The binder covers a surface on a putative pyridoxine/pyridoxamine 5'-phosphate oxidase from Actinomycetes. That surface combines a greasy helical groove, an exposed strand edge, and patches of both positive and negative charge. No bench experiment stands behind what follows: the structures are computed, and every effect on binding is a model's prediction.

Target: MNAAERREFVRSHRAAIFGYSRKKDGPSLTVVYYVMDGDDILVSSTTPRSKTRAVVRNPKISLCVLDESWPFAYLTVYCDATVDATVESDLDAVVSLYKRIFGTILGREFDDSAAHDDVVEKAIKEERVVLRLKPYATFMTPPRPITSEADIAPLVHLESTTMPW
Starting binder: GGKLSPESKKKALEVADKVLDEVENSPKIITLDEVVELIKKYIKEVFGDLSEDDREDTEVVTVMYAFPIDF

Computed backbone of the complex, before any changes:
Amino acid sequence: MNAAERREFVRSHRAAIFGYSRKKDGPSLTVVYYVMDGDDILVSSTTPRSKTRAVVRNPKISLCVLDESWPFAYLTVYCDATVDATVESDLDAVVSLYKRIFGTILGREFDDSAAHDDVVEKAIKEERVVLRLKPYATFMTPPRPITSEADIAPLVHLESTTMPW
Amino acid sequence: GGKLSPESKKKALEVADKVLDEVENSPKIITLDEVVELIKKYIKEVFGDLSEDDREDTEVVTVMYAFPIDF
């Protein structure tokens, strides 16, 4: 998978496993929806949520994007994360991301004016934030379709690669 | 528009409840695409025909209340 293919793989999916460090347990893994902003990945969260506090404590996080269609490819994306906006610092950015996440779920884009005040009200109540994830490295085991025993002998499923973003 | 009327917001919440009830009571796993089709179905059932702008407003509010977007 080259750099353009890695970006297209992430852009063409809508959910990922978000991994962050904890103080006394192994890493926490939760599902998030996300969107792309140029070369960056944006996640909507809330100020009091554990993943937000963890990002402030340790900006090293990872995403794992899975494809449930054959051949079941995946991509782990290592990121430096920041709290890029809050309802107090940049309400427009918070609301824009929140609405884009709804669009990703529905498989469409909404007009900027669509239910704007309703989204603003809910974003403020929930203390919504924008988490900006800046990818710097990726990891995968390349999938290979197996159609016969002859495919198994040259198979490189155990060949894993770490690549830049 | 910018905001649903209180009456329309109540209807959008009814749509969200109908979708979640059907998903919860389903004997099979419901895919995300199937949930999206349920949203469209129940918007039409509860609101009837809507202008494109009114449908967009209604869809945003419905998804906003029907889906937990962070786990």

On the target, F102, I105 and L106 form the greasy groove, with F110 nearby. R108, R49 and K51 supply positive charge, D117, D118 and E121 negative charge, and V31 and Y33 lie on strands. The starting binder lays its third helix (around positions 52 to 65) over the groove, its first loop beside A115 to D118, and its tail along the strands. The parent is always the best design so far, and a step changes it only if binding is predicted to improve.

## Step 1: position 68

Q: How does P to K at position 68 alter the way the binder recognises the target? P68 sits in the tail loop and makes only slight contact with the target's Y33.

A: Recognition improves, by prediction, and K68 joins the parent. K68 itself lies near R49, a like charge, so the gain probably comes from elsewhere. I69 and F71 now pair backbone to backbone with Y33 and V31, and D70 adds a salt bridge to K51. Replacing a rigid proline may let the tail settle along the strand.

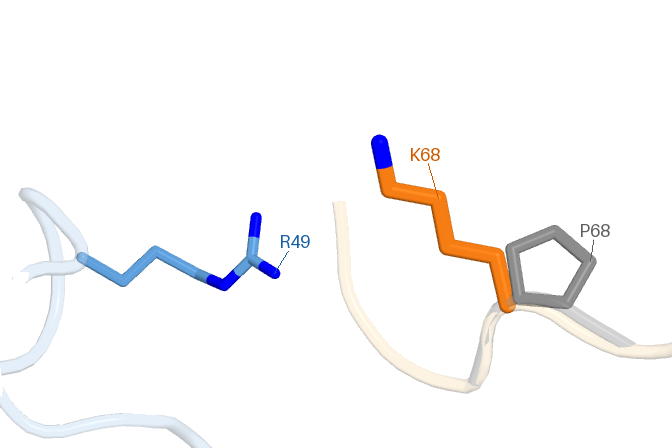
P to K at position 68 near the target's R49, with the old side chain gray, the new one orange and the target blue. In every panel, a dashed line is a polar contact in that particular model; the text counts only contacts that most of the models share.

## Step 2: position 64

Q: In what direction, if any, would M to A at position 64 move binding to the target? M64, on the third helix, lies against F102, D118, V119 and K122.

A: Downward, the model predicts, so the parent keeps M64. The model cannot place A64 with confidence. Alanine is probably too small to replace the long, greasy side chain that covered this patch.

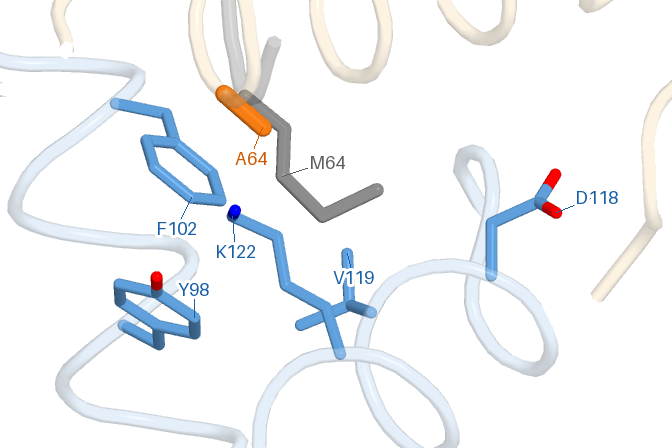
M to A at position 64, with the target's Y98, F102, D118, V119 and K122.

## Step 3: positions 1, 56 and 65

Q: Do G to S at position 1, E to Q at position 56 and Y to F at position 65 together leave the binder binding the target better or worse than the parent? G1 lightly touches S113 to H116, E56 contacts F110 and forms a salt bridge with R108, and Y65 rests on K122.

A: Neither; predicted binding looks about equal, and the parent stands. Q56 gives up the salt bridge but hydrogen-bonds to D111, both side chain and backbone. Meanwhile F65 loses K122, and I69 loses its backbone pairing with Y33. Gains and losses may simply cancel, and the trio cannot be separated.

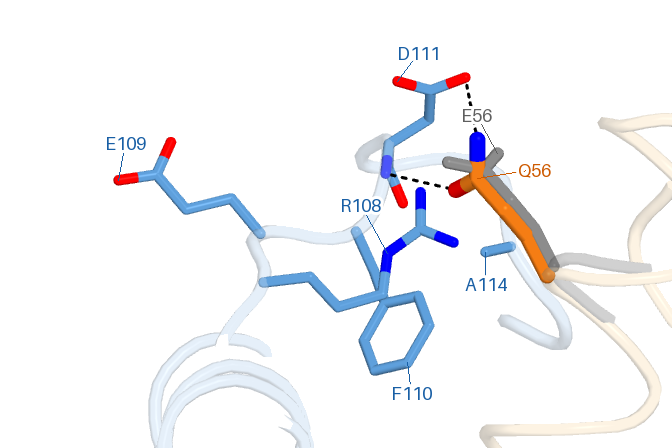
E to Q at position 56, with the target's R108, E109, F110, D111 and A114.

## Step 4: position 64

Q: Is M to H at position 64 harmful or helpful? The parent's M64 still covers F102, D118, V119 and K122.

A: Harmful, apparently, and by a large predicted margin; M64 stays. As with alanine, the new side chain has no reliable position. Histidine is bigger than alanine but polar, which likely suits the greasy side of this patch poorly.

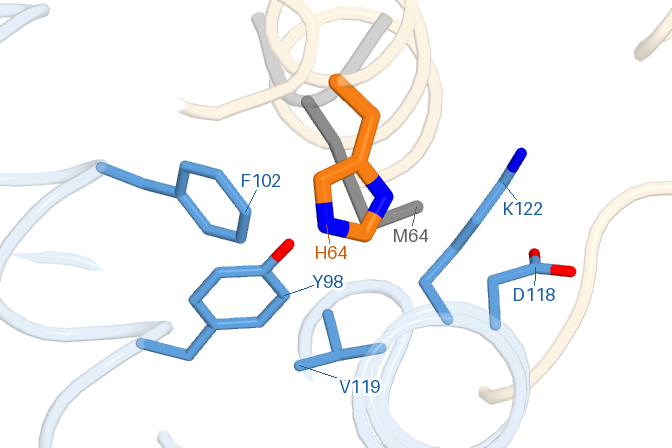
M to H at position 64, with the target's Y98, F102, D118, V119 and K122.

## Step 5: positions 2 and 57

Q: Is the target predicted to be bound less tightly after G to D at position 2 and D to E at position 57? G2, in the first loop, pairs through its backbone with H116, D117 and D118. D57, on the third helix, touches A115 and hydrogen-bonds to its backbone.

A: Yes, less tightly, according to the model, and neither substitution is kept. D2 loses the bond to D118, while E57 gives up the one to A115 and leans on A114 instead. An added negative charge beside D117 and D118 is a plausible problem, but the longer acid at 57 may matter as much.

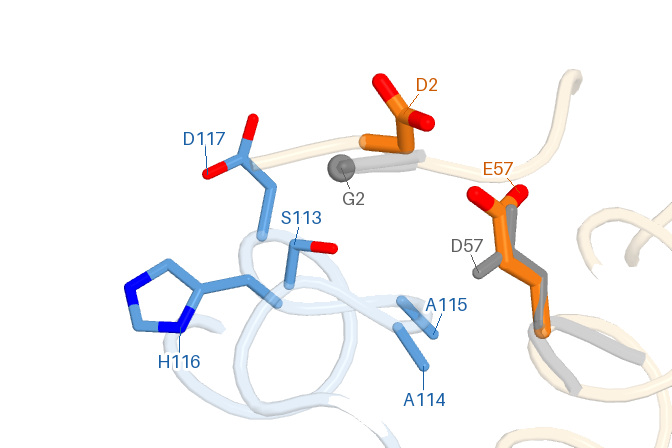
G to D at position 2 and D to E at position 57, with the target's S113, A114, A115, H116 and D117.

## Step 6: positions 2 and 67

Q: How do G to K at position 2 and F to L at position 67 alter the way the binder recognises the target? G2 makes the same backbone bonds as before, and F67, in the tail loop, sits on I105.

A: Recognition worsens, by prediction, and the parent is unchanged. K2 keeps its bonds to H116 and D117 and touches S113, but loses D118. L67 still reaches I105, though without an aromatic ring, which may weaken that contact. I69 also loses its pairing with Y33. The step does not say which substitution costs more.

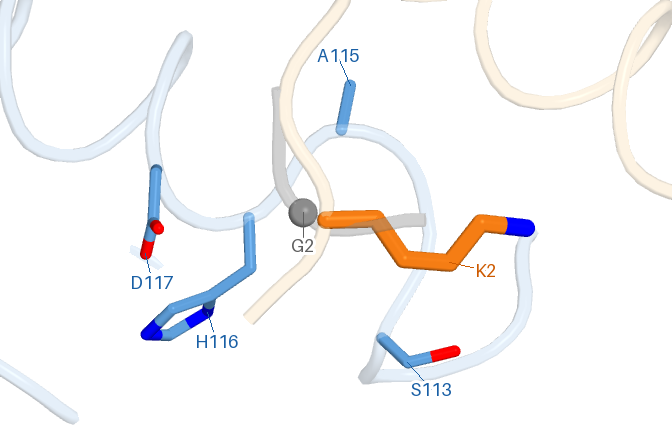
G to K at position 2, with the target's S113, A115, H116 and D117.

## Step 7: positions 56 and 71

Q: In what direction, if any, would E to Q at position 56 and F to V at position 71 move binding to the target? E56 bridges to R108 and touches F110. F71, the last residue, lies on V31 and makes backbone bonds to V31 and K51.

A: Upward, the model predicts, and both substitutions enter the parent. Q56 again hydrogen-bonds to D111 and now reaches A114 too. V71 holds no lasting contact, while D70 picks up S45. A neutral amide probably sits more easily beside D111 than an acid does, though the pair shares the credit.

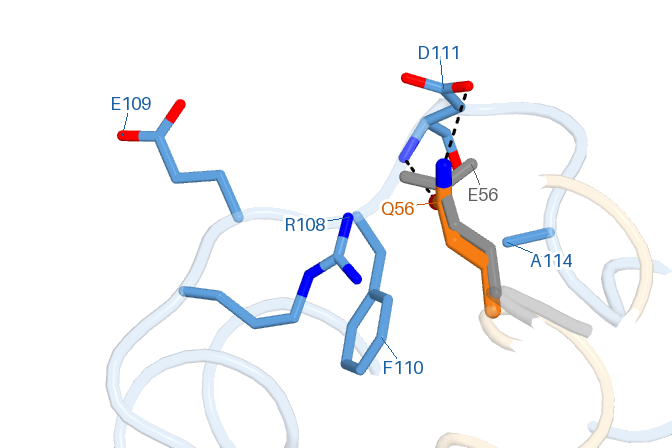
E to Q at position 56, with the target's R108, E109, F110, D111 and A114.

## Step 8: positions 53 and 60

Q: Do D to A at position 53 and V to I at position 60 leave the binder binding the target better or worse than the parent? Both sit on the third helix: D53 is close to D111, a like charge, and V60 fills in against F102, F110 and A115.

A: Neither; binding is predicted to be about equal, so the parent is kept. A53 touches nothing lasting, and I60 keeps V60's contacts while adding A114. Isoleucine is only slightly larger than valine, which may be why so little changes.

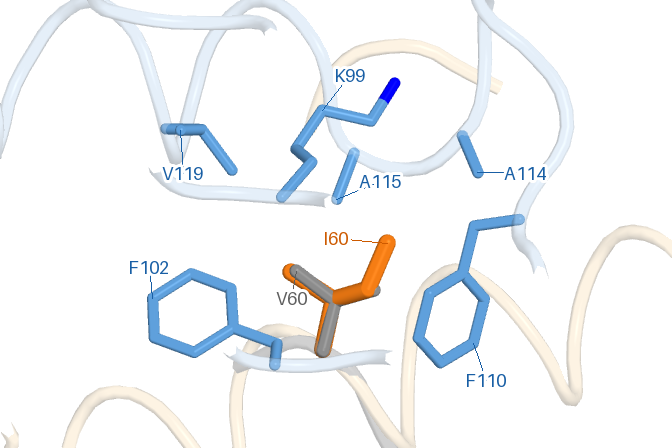
V to I at position 60, with the target's K99, F102, F110, A114, A115 and V119.

## Step 9: position 67

Q: Is F to Y at position 67 harmful or helpful? In this parent, F67 rests on both Y33 and I105.

A: Harmful, apparently, in the model's estimate, and F67 remains. Y67 touches the same two residues, but contacts fade nearby, including those of I69 with Y33 and D70 with S45. The added hydroxyl may be unwelcome against greasy I105.

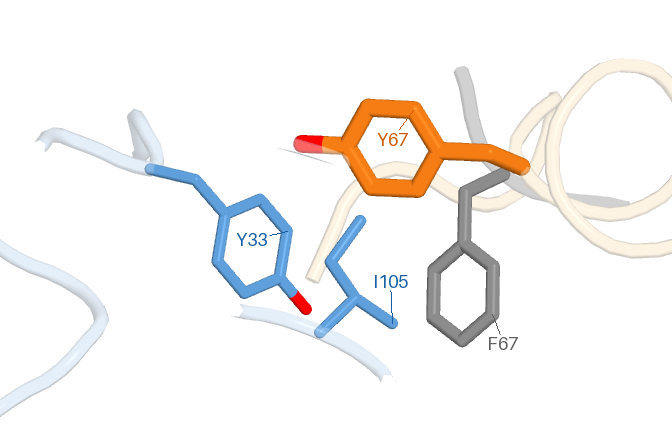
F to Y at position 67, with the target's Y33 and I105.

## Step 10: positions 63 and 71

Q: Is the target predicted to be bound less tightly after V to S at position 63 and V to Q at position 71? V63, on the third helix, touches F102, I105 and L106, while V71 has no steady partner.

A: No, more tightly, by prediction, and both substitutions are carried forward. S63 keeps only F102. Q71 lies on T30 and pairs through its backbone with V31, and I69 regains its pairing with Y33. The better-anchored tail may outweigh the greasy contact lost at 63, but the two changes are not tested apart.

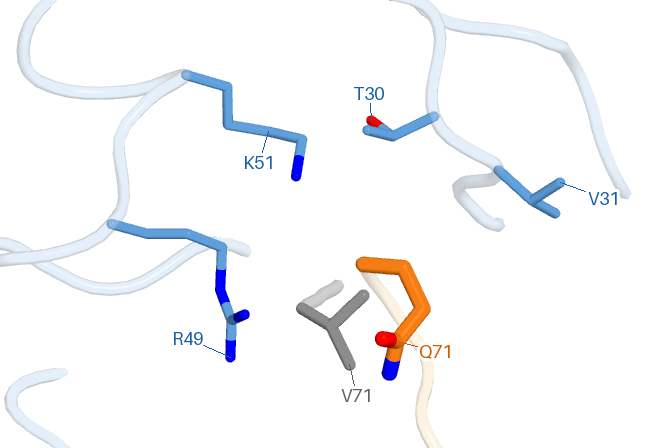
V to Q at position 71, with the target's T30, V31, R49 and K51.

## Step 11: positions 40, 62 and 65

Q: How do K to H at position 40, T to V at position 62 and Y to F at position 65 alter the way the binder recognises the target? K40, on the second helix, grazes L106; on the third, T62 touches nothing and Y65 only brushes K122.

A: Recognition improves, the model predicts, and all three join the parent. Yet none of the new residues makes a steady contact, and the only other shift is V60 exchanging K99 for F102. The contacts do not explain the gain, and no one substitution can claim it.

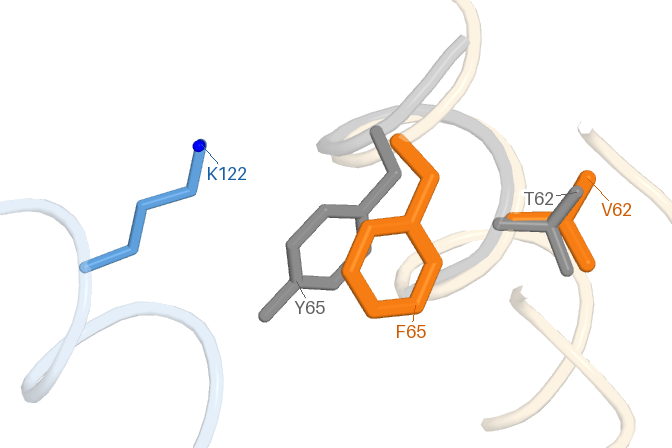
Y to F at position 65 and T to V at position 62, near the target's K122.

## Step 12: position 4

Q: In what direction, if any, would L to K at position 4 move binding to the target? L4, in the first loop, makes a backbone hydrogen bond to D118.

A: Downward, in the model's view, so L4 stays. K4 keeps that bond and lays its side chain on D118, an opposite charge that ought to be attractive. But G2 loses its bonds to S113, H116 and D117, and G1 recovers only the first two. Disturbance of this loop may cost more than the new contact earns.

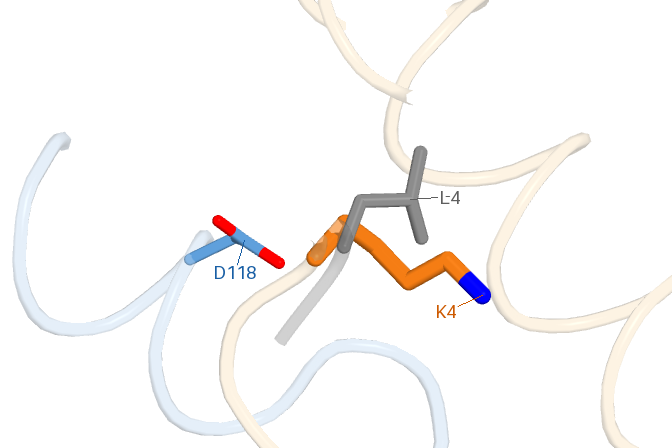
L to K at position 4, near the target's D118.

## Step 13: position 4

Q: Does L to R at position 4 leave the binder binding the target better or worse than the parent? The old residue is again L4, bonded through its backbone to D118.

A: Worse, by prediction, and the parent holds. R4 behaves much like K4: it touches D118, while G2 loses the same three partners and G1 recovers only S113. Again, a favorable charge probably does not repay the disturbed loop.

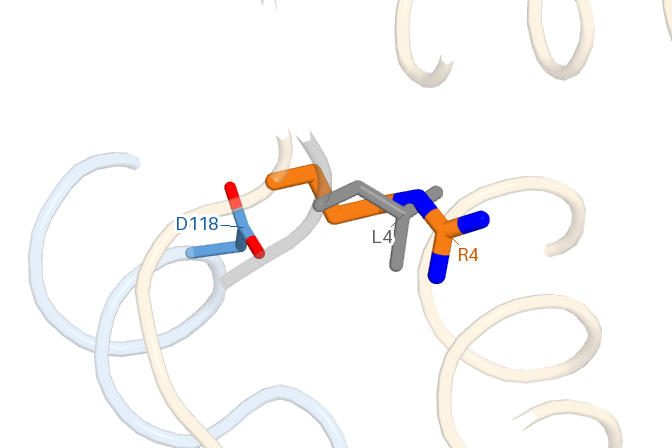
L to R at position 4, near the target's D118.

## Step 14: positions 53, 60 and 67

Q: Are D to G at position 53, V to M at position 60 and F to W at position 67 harmful or helpful together? D53 sits near D111, V60 touches F102, F110 and A115, and F67 lies on I105.

A: Harmful, apparently, with a large predicted loss, and none is kept. M60 and W67 actually touch more of the target: M60 adds K99 and V119, W67 adds Y33 and L106. But V36 lets go of I105, and Q56 of A114. Oversized side chains may be crowding their neighbors, though G53 could share the blame.

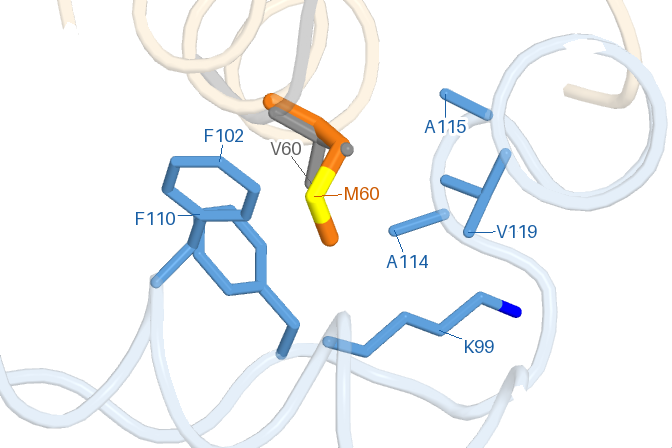
V to M at position 60, with the target's K99, F102, F110, A114, A115 and V119.

## Step 15: position 69

Q: Is the target predicted to be bound less tightly after I to D at position 69? I69, in the tail loop, pairs with Y33's backbone and nestles against Y33, Y98, I101, F102 and R128.

A: Yes, less tightly, the model predicts, and I69 is retained. D69 forms salt bridges with R49 and R128 but abandons every greasy contact. A charged side chain is likely a poor match for Y98, I101 and F102.

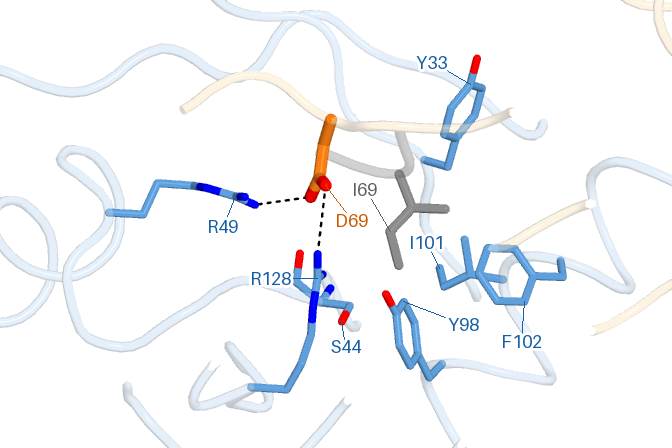
I to D at position 69, with the target's Y33, S44, R49, Y98, I101, F102 and R128.

## Step 16: positions 3 and 56

Q: How do K to H at position 3 and Q to S at position 56 alter the way the binder recognises the target? K3, in the first loop, lies on D117 and D118. Q56 hydrogen-bonds to D111 and touches R108, F110 and A114.

A: Recognition worsens, by prediction, and the parent stays as it is. H3 makes only light contact, and S56 bonds to R108 but loses D111 and A114. Serine is probably too short to do glutamine's work, though H3 may contribute to the loss.

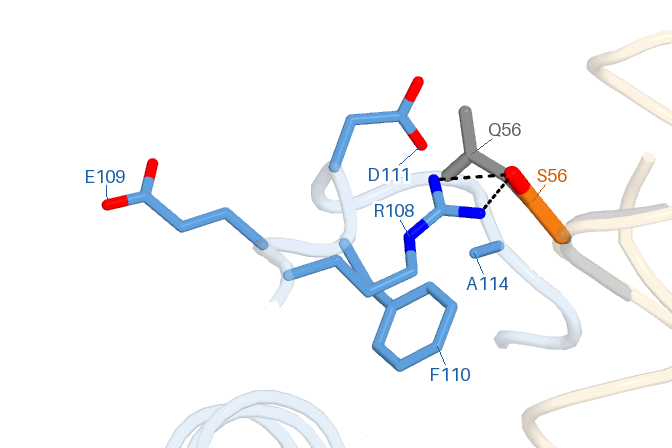
Q to S at position 56, with the target's R108, E109, F110, D111 and A114.

## Step 17: positions 53 and 69

Q: In what direction, if any, would D to P at position 53 and I to F at position 69 move binding to the target? D53 is still near D111, and I69 still fills its greasy site while pairing with Y33.

A: Downward, according to the model, and both are dropped. F69 keeps Y33, Y98, I101 and F102 but loses R128 and the backbone pairing. Proline generally fits badly within a helix, so P53 may be at fault as well; the step cannot divide the blame.

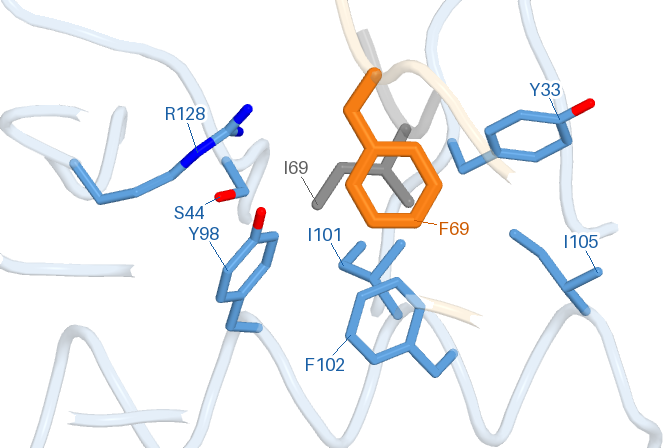
I to F at position 69, with the target's Y33, S44, Y98, I101, F102, I105 and R128.

## Step 18: position 2

Q: Does G to K at position 2, now on its own, leave the binder binding the target better or worse than the parent? G2 pairs through its backbone with S113, H116, D117 and D118.

A: Neither; predicted binding looks about equal, and G2 stays. K2 loses S113 and D118 but lies on D117, whose opposite charge may compensate. This hints that F to L at position 67 did more of the harm in step 6, although the parent was different then.

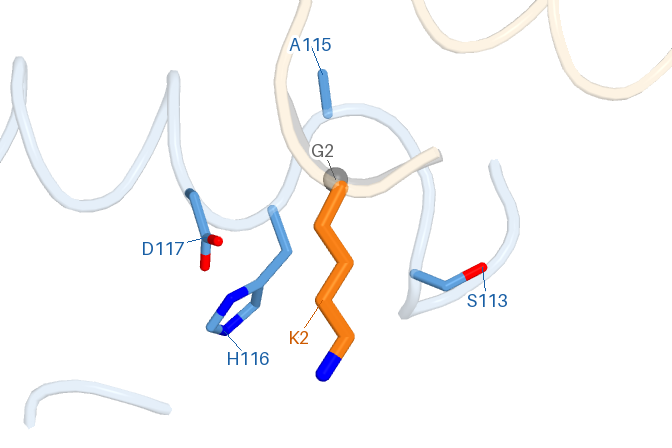
G to K at position 2, with the target's S113, A115, H116 and D117.

## What this target wants from a binder

The best design is the parent left standing, with the substitutions from steps 1, 7, 10 and 11. It is predicted to bind far better than the start.

Final binder: GGKLSPESKKKALEVADKVLDEVENSPKIITLDEVVELIHKYIKEVFGDLSEDDRQDTEVVVSMFAFKIDQ

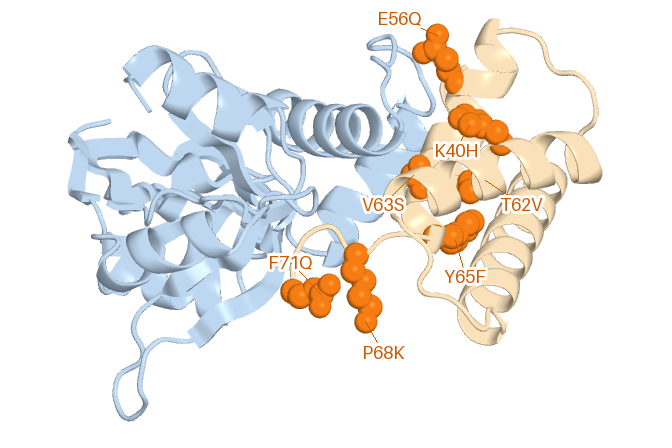
The whole final complex, with the target pale blue, the binder pale orange, and the side chains that differ from the start as orange spheres.

The predictions favor a long, greasy side chain at 64, where M covers F102 and V119 and both A and H lose. They favor I at 69, against Y98, I101 and F102: D loses there alone, and F loses alongside another change. At 67 they favor F over I105; Y loses alone, while L and W lose only in company. At 60, V works and I seems tolerated, but the larger M appears in a badly losing trio.

Near D111, a neutral side chain long enough to hydrogen-bond looks best at 56. Q appears in a winning pair and S in a losing one, so this lesson is tentative. In the tail, K at 68 is predicted to beat P by itself, and Q at 71 arrives with a gain it shares with S63. Between them, D70 bridges to R49, K51 and R128, so an acid suits that spot.

In the first loop, backbone bonds to S113 through D118 seem to matter most. G at 2 serves well and K is tolerated, while D loses in a pair. L at 4 is best left alone, since K and R both lose despite facing D118. The broad caution is to avoid charge in the greasy groove, and not to assume that an attractive charge or a few extra contacts will mean tighter predicted binding.